Reading a minibinder interface on a DUF438 protein

The surface this binder covers is made mostly of loops, with short stretches of helix alongside, and it mixes hydrophobic side chains, exposed backbone and charged residues. It belongs to a bacterial DUF438 domain-containing protein.

Target sequence: MEALFLHIPIDITFVDKNDKVRFFSHSPNRVFERNRSVIGRDVRMCHPPGSVHIVEQILADFKSGKENKAVFWMSNFKGRFIYIEYSAVRGKKGEYLGVVEVTQDITQMRKLEGNQRLLSYSEK

The binder has 75 residues and three helices, and it starts as: SNLTPEERFEVGYDAWQEILRIVDEAAERGKITDAEATRVLELLNMLQRAFEARGDAAGLRTLARMRARLRRLLQ

Predicted complex (target, then binder):
Amino acid sequence: MEALFLHIPIDITFVDKNDKVRFFSHSPNRVFERNRSVIGRDVRMCHPPGSVHIVEQILADFKSGKENKAVFWMSNFKGRFIYIEYSAVRGKKGEYLGVVEVTQDITQMRKLEGNQRLLSYSEK
Amino acid sequence: SNLTPEERFEVGYDAWQEILRIVDEAAERGKITDAEATRVLELLNMLQRAFEARGDAAGLRTLARMRARLRRLLQ
């Protein structure tokens, strides 16, 4: 299971219904650094303090059922174009189970043009 | 300062990551050194001034929680 996430080119973090971090992926070239000690920590202590007010708003909106997704991007974080998506995780009865955060470096994706439908390894 | 919004976010992010690294490693040992505690306080004070200047109440609460964590490690 851990090896699978090494080959998924996105950063995943799951926060449970009690606002505690329960999982994060170890993708190559993570955008935001994480270590194992973050597990069980309040998500507000994991984000830069200047962003906590946004995190708090997302949590409130997801818990109330007002919203299910929030999207952000930064056009230049250390030279990278970063895309961030927060999604409410709900059970089959609609109950709030937590939030999944997905973060991607989309710098190279934004440069893609035309079609690449044939196998090619030479464009590395 | 005259940092762009992007530069300000990066500086704040880097400072916070350093605080987390030092405090998390010290918590694993169950003890923090004087040098480690001094460095964390320097970073917290820098962030404190910035958040006070902007009136960032949520940021200030987060800093207060980290100061409390640091105090527990110093006991």
């Amino acid at each position: 299971m851990e090896a699978l996430f090494l080959h998924i080119p996105i950063d995943i973090t799951f926060v449970d219904k009690n606002d505690k971090v329960r999982f994060f992926s170890h993708s190559p070239n993570r955008v935001f650094e994480r270590n194992r000690s973050v597990i069980g920590r309040d998500v507000r202590m994991c984000h830069p303090p200047g962003s906590v007010h946004i995190v708090e708003q997302i949590l409130a909106d997801f818990k109330s059922g007002k919203e299910n997704k929030a999207v952000f991007w930064m056009s230049n974080f250390k030279g990278r174009f970063i895309y961030i998506e927060y999604s409410a995780v709900r059970g089959k009865k609609g109950e709030y189970l937590g939030v999944v955060e997905v973060t991607q470096d989309i710098t190279q994706m934004r440069k893609l043009e035309g079609n690449q439908r044939l196998l090619s390894y030479s464009e590395k | 300062s005259n940092l762009t919004p992007e530069e300000r976010f990066e500086v704040g992010y880097d400072a916070w990551q350093e605080i987390l690294r030092i405090v998390d490693e010290a918590a694993e040992r169950g003890k923090i050194t004087d040098a480690e505690a001094t460095r964390v306080l320097e970073l917290l004070n820098m962030l404190q001034r910035a958040f006070e200047a902007r009136g960032d109440a949520a940021g200030l609460r987060t800093l207060a929680r980290m100061r409390a964590r640091l105090r527990r490690l110093l006991q």

All structures and binding outcomes here come from computation, and none has been measured. Each candidate applies one or two swaps to the baseline, the best design so far.

Q: What happens with Y13F/G59V, in helices 1 and 3?

A: The candidate ranks lower, and its placement on the target is uncertain. Binder Tyr13 normally lies against target Phe32, Pro48, Phe77 and Lys78 and hydrogen-bonds to the Glu33 backbone. Phenylalanine lacks the hydroxyl for that bond, while valine adds bulk where binder Gly59 grazes target Pro49. Either could be responsible.

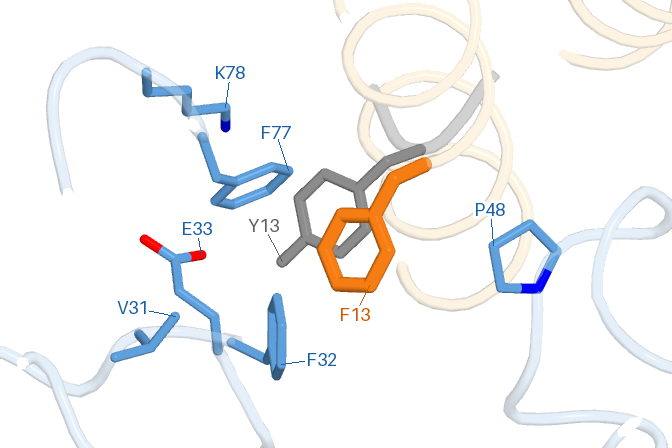
Y13F near target Phe32, Glu33 and Phe77, with the old side chain gray, the new one orange and target residues blue. In every panel, a dashed line is a polar contact in that particular model; the discussion ignores those that don't recur across predictions.

Q: How does D24Q/A58Y fare?

A: Predicted affinity decreases, and no reliable pose emerges. Binder Asp24 hydrogen-bonds to target Ser37 and forms a salt bridge with Arg41, which neutral glutamine cannot do. Tyrosine may also be too large for the spot where binder Ala58 meets target Val52 and His53.

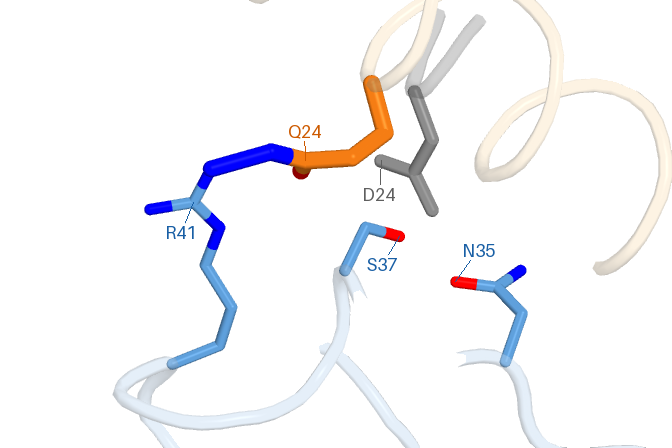
D24Q beside target Asn35, Ser37 and Arg41.

Q: What about A58W/T62E, both in helix 3?

A: It ranks far worse and cannot be placed with confidence. Binder Ala58 and Thr62 rest on target Pro49, Val52 and His53 between them. A bulky ring could crowd this largely nonpolar patch, and a charge would be costly to bury there.

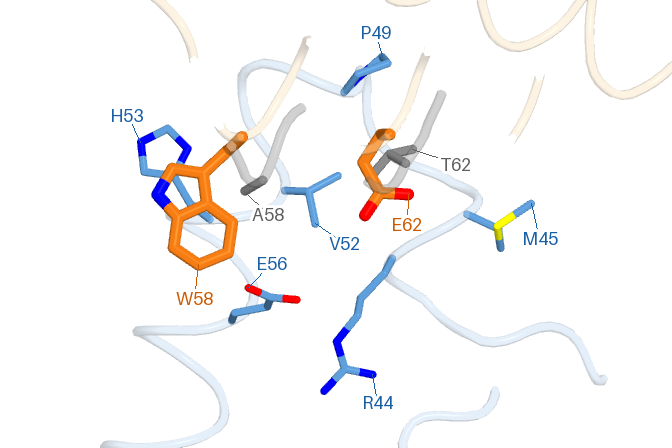
A58W/T62E with target Pro49, Val52 and His53.

Q: Where does the single helix 1 swap Q17D rank?

A: It ranks far lower, with no dependable pose. Binder Gln17 only brushes target Glu33, so lost contact hardly explains the drop. Repulsion between the new aspartate and that glutamate is a plausible cause.

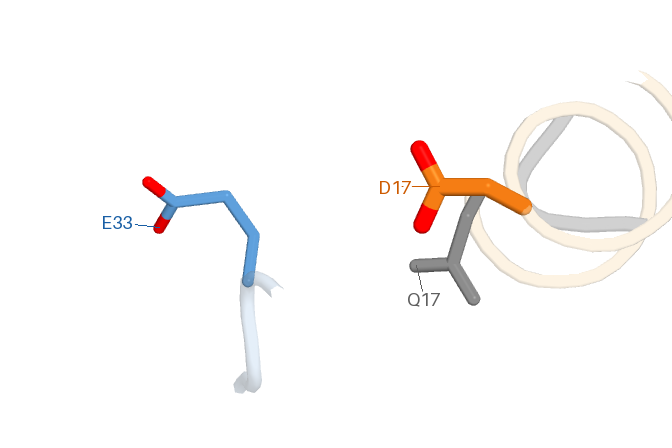
Q17D next to target Glu33.

Q: What does Y13R do in helix 1?

A: Predicted affinity decreases sharply, and the binding arrangement becomes uncertain. The ring of binder Tyr13 fits among target Phe32, Pro48 and Phe77. Flexible arginine probably fills that space poorly, and it would bring positive charge near target Lys78.

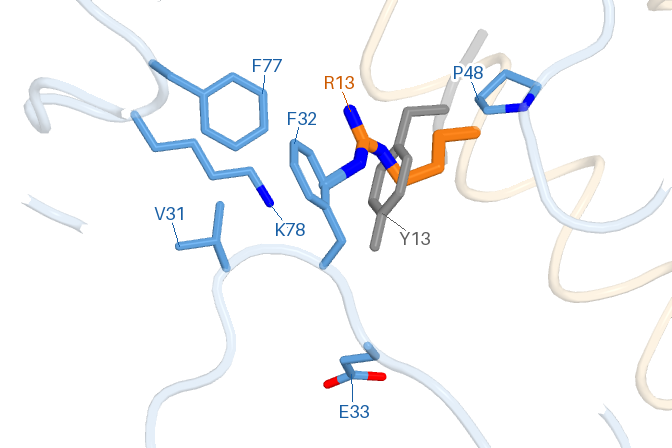
Y13R among target Phe32, Pro48, Phe77 and Lys78.

Q: How does the helix 3 pair T62V/L74A compare?

A: It ranks far higher, and both swaps enter the baseline. Valine resembles threonine in shape, with a methyl in place of the hydroxyl. Binder Val62 keeps target Pro49 and Val52 and adds Met45, although binder Trp16 loses its hydrogen bond to the Met45 backbone. Binder position 74 has no lasting target contact before or after. A better hydrophobic match at 62 is therefore the likelier explanation, though neither swap is tested alone.

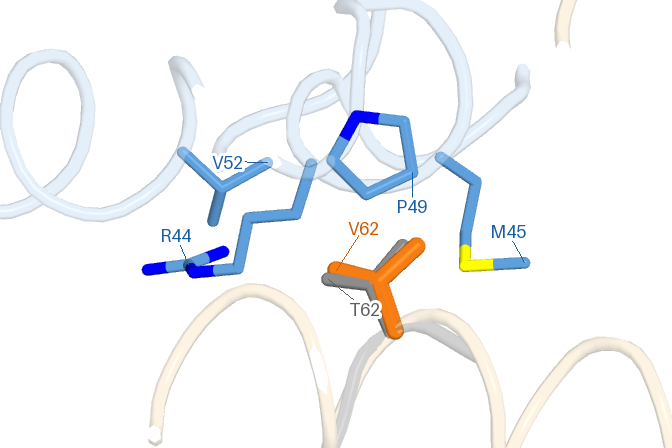
T62V with target Met45, Pro49 and Val52.

Q: What follows from Y13W/F51Y, in helices 1 and 2?

A: The candidate is inferior by the score. Binder Trp13 lies against target Phe32, Pro48 and Phe77 but gives up tyrosine's Glu33 backbone bond and Lys78 contact. The salt bridge from binder Arg65 to target Asp42 also goes. Binder Tyr51 gains a bond to the target Gly50 backbone, and binder Trp16 regains its bond to target Met45, but these apparently do not compensate.

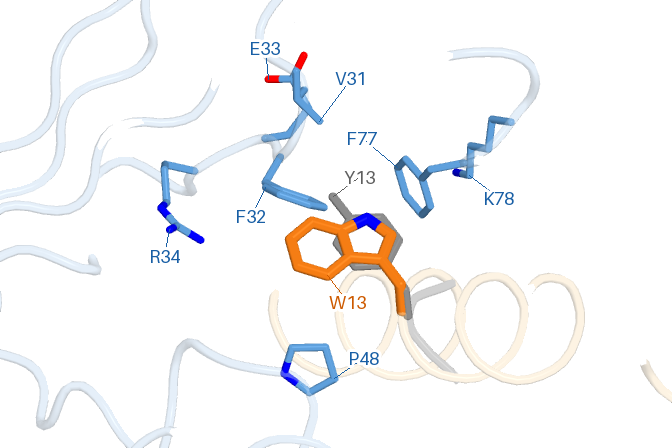
Y13W near target Phe32, Glu33, Pro48 and Phe77.

Q: How does D24Q/R65Y rank?

A: It ranks worse. Binder Gln24 still hydrogen-bonds to target Ser37, and binder Tyr65 still touches target Met45, but the salt bridges to target Arg41 and Asp42 both vanish. Binder Met66 also leaves Met45. The result suggests that charge pairing matters at one or both positions.

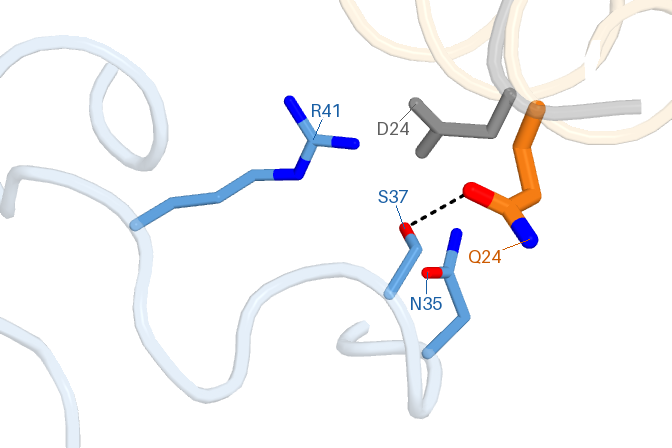
D24Q with target Asn35, Ser37 and Arg41.

Q: What is the effect of D56T, in the loop before helix 3?

A: Predicted affinity increases, and the swap is carried forward. Binder Asp56 only skims target Pro49, Gly50 and His53, whereas threonine settles against His53. Elsewhere, binder Trp16 recovers its bond to the target Met45 backbone, and binder Val62 trades target Pro49 for Arg44. A neutral side chain with a methyl group may sit against this surface more easily than a strongly hydrated carboxylate.

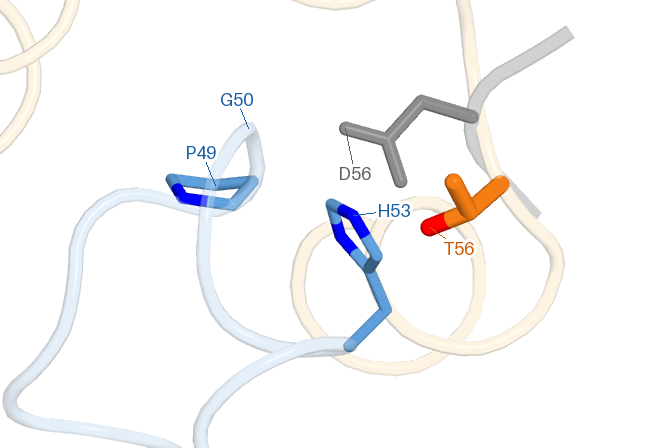
D56T beside target Pro49, Gly50 and His53.

Q: What comes of M46F/F51L in helix 2?

A: This pair is superior by the score and joins the baseline. Binder Phe51 touches target Pro49 and Gly50, while the smaller leucine keeps only Pro49, and binder Val62 regains that same proline. Binder position 46 makes no persistent target contact in either form. Leucine may let the helices settle around the proline, or Phe46 may act within the binder, but the contacts do not decide the matter.

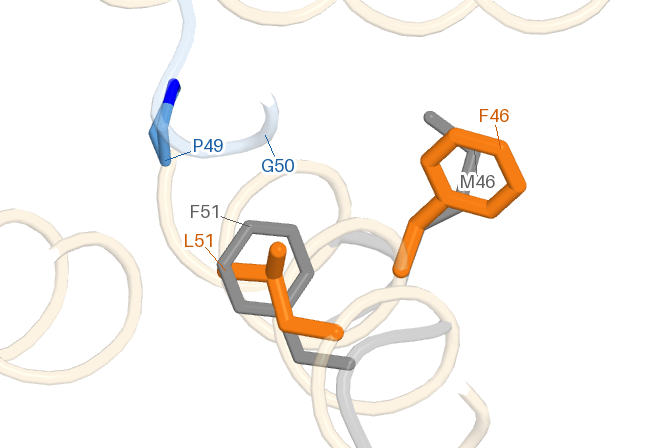
M46F/F51L with target Pro49 and Gly50.

Q: Where does Y13F/Q17V, in helix 1, land?

A: It ranks lower. Binder Phe13 retains tyrosine's packing but loses the bond to the target Glu33 backbone, and binder Val17 loses glutamine's light touch on target Glu33 and Cys46. Binder Phe9 also slips off target Phe32 and Pro48, and binder Trp16 loses its bond to target Met45. The tyrosine hydroxyl again looks useful, although the second swap may share the blame.

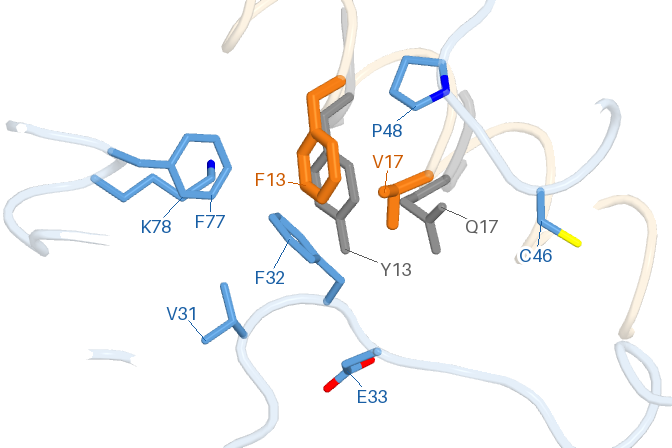
Y13F/Q17V near target Phe32, Glu33, Cys46 and Pro48.

Q: What does V62M/R65V do in helix 3?

A: Predicted affinity decreases. Binder Met62 reaches the same target residues as valine, while binder Val65 keeps target Met45 but cannot replace arginine's salt bridge to Asp42. The bond from binder Asp24 to target Ser37 disappears, as does the contact of binder Met66 with Met45. The lost charge pair is a reasonable suspect among these changes.

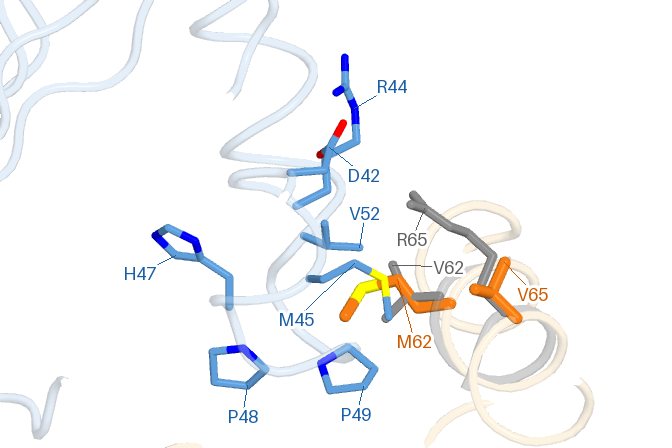
V62M/R65V with target Asp42, Met45, Pro49 and Val52.

Q: How does G12E/W16Y fare in helix 1?

A: It ranks about the same, so the baseline stays. Binder Tyr16 covers target Met45, Pro48 and Pro49 as tryptophan does, keeping the backbone bond to Met45 but losing the one to His47. Binder Gly12 grazes target Pro48, whereas glutamate finds no stable partner. Binder Arg21 gains a salt bridge to target Glu33, and binder Tyr13 leaves target Lys78. Gains and losses may cancel.

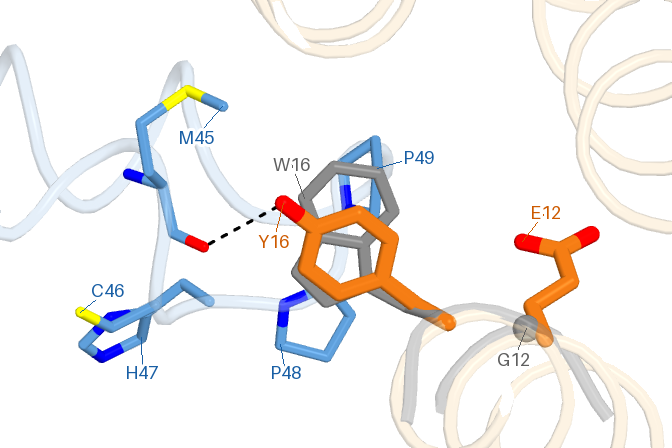
G12E/W16Y beside target Met45, His47, Pro48 and Pro49.

Q: What is the result of Q17H/V62A, in helices 1 and 3?

A: Predicted affinity is essentially unchanged, and neither swap is kept. Binder His17 brushes target Glu33 and Cys46 just as glutamine does. Binder Ala62 makes only faint contact with target Arg44, Met45 and Val52, a loss of packing that the outcome does not reflect. Unless histidine compensates, being nonpolar may matter more at 62 than filling the space.

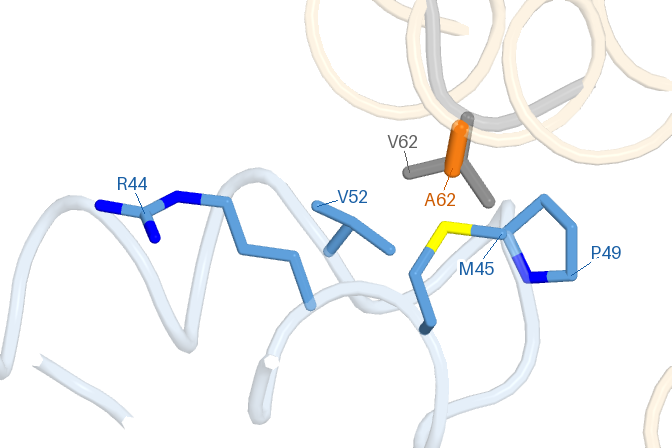
V62A with target Arg44, Met45, Pro49 and Val52.

Q: How does E10F/G59V compare with the baseline?

A: It is far inferior by the score and yields no trustworthy pose. Binder Glu10 lies along target Phe77 and Lys78 and hydrogen-bonds to the Lys78 backbone, which a phenylalanine side chain cannot do. Valine at binder position 59 may again crowd target Pro49.

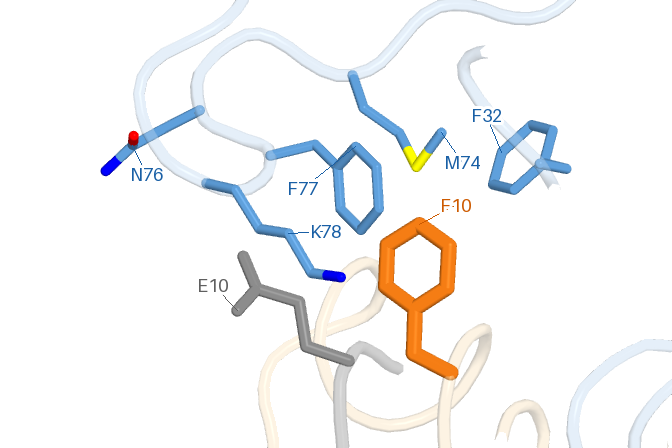
E10F near target Met74, Phe77 and Lys78.

Q: What about A57K, at the start of helix 3?

A: The candidate ranks about level with the baseline and is not adopted. Neither alanine nor lysine holds a contact with the target, which probably explains why the extra length and charge are tolerated.

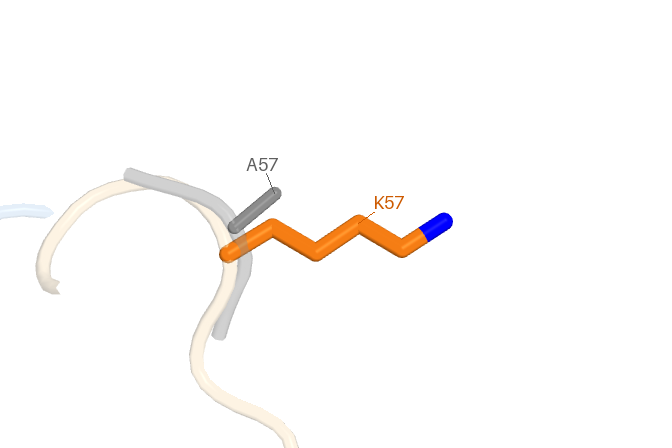
A57K, with no target residue near enough to be drawn.

Q: Where does the neighboring pair A58R/G59I rank?

A: It ranks far worse, and its pose is unresolved. Binder Ala58 rests on target His53 and binder Gly59 sits close to target Pro49, so larger side chains could push helix 3 away. Every candidate that enlarges either residue loses a reliable pose, though always with two swaps present.

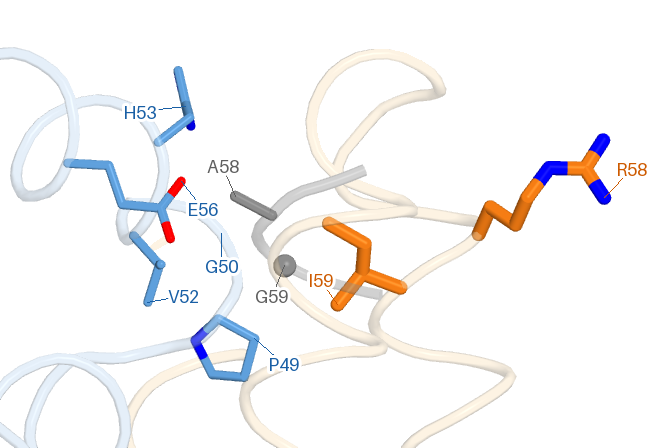
A58R/G59I laid onto the baseline's pose, with target Pro49, Val52, His53 and Glu56.

Q: What happens with T56G/R69K, in the loop and helix 3?

A: Predicted affinity stays about the same, and the baseline stands. Binder Gly56 gives up threonine's contact with target His53, while binder Lys69, like arginine, leaves a positive charge near target Arg41. Binder Asp24 loses its bond to target Ser37, and binder Val62 leaves target Pro49. The contacts do not explain the even result, which hints that D56T may help mainly by removing aspartate.

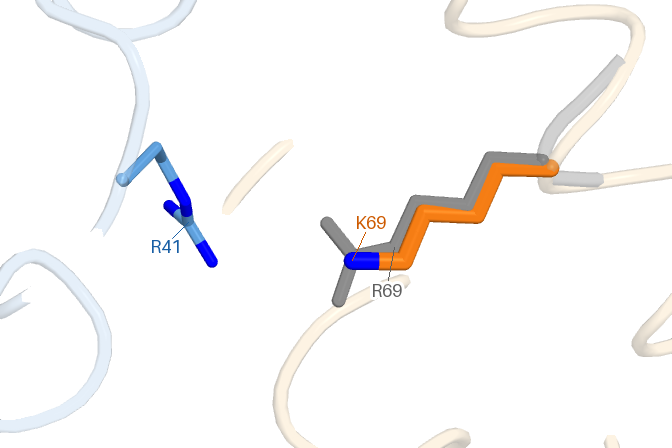
R69K beside target Arg41.

The best design overall carries M46F/F51L/D56T/T62V/L74A. It ranks far higher than the start, and its interface is predicted with confidence.

Final sequence: SNLTPEERFEVGYDAWQEILRIVDEAAERGKITDAEATRVLELLNFLQRALEARGTAAGLRVLARMRARLRRLAQ

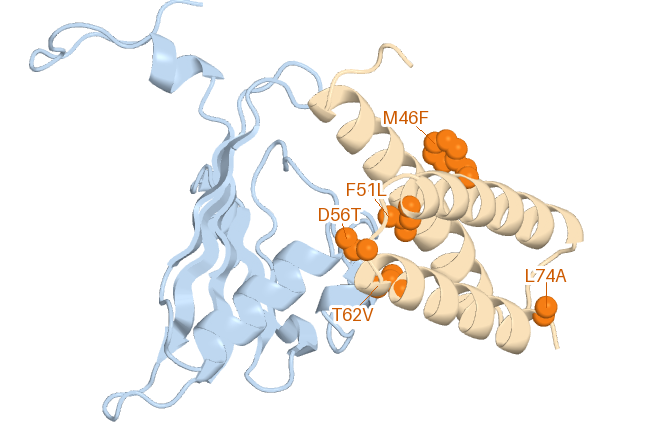
The final complex, with the target pale blue, the binder pale orange and the side chains that differ from the start as orange spheres.

The predictions favor a binder that lays aromatic rings from helix 1 across the target's loops. Binder Phe9 and Tyr13 cover target Phe32, Pro48 and Phe77, and tyrosine appears best at 13 because it also bonds to the target Glu33 backbone. Binder position 16 seems to suit a ring that can donate a hydrogen bond near target Met45, either tryptophan or, in one paired swap, tyrosine.

Around target Met45, Pro49, Val52 and His53, the favored surface is compact and mostly nonpolar: binder Leu51, Val62, Leu63 and Met66, with a neutral residue at 56 and small Ala58 and Gly59. Charge pairs surround it, joining binder Asp14, Asp24, Arg61 and Arg65 to target Lys78, Arg41, Glu56 and Asp42 respectively, while binder Glu10 bonds to the Lys78 backbone. Binder positions 9, 14, 61, 63 and 66 are never varied, so their roles rest on modelled contacts alone.

The predictions argue most directly against arginine at binder position 13 and aspartate at 17. Paired swaps also suggest avoiding bulk at 58 and 59, negative charge at 62, and the removal of Glu10, Asp24 or Arg65.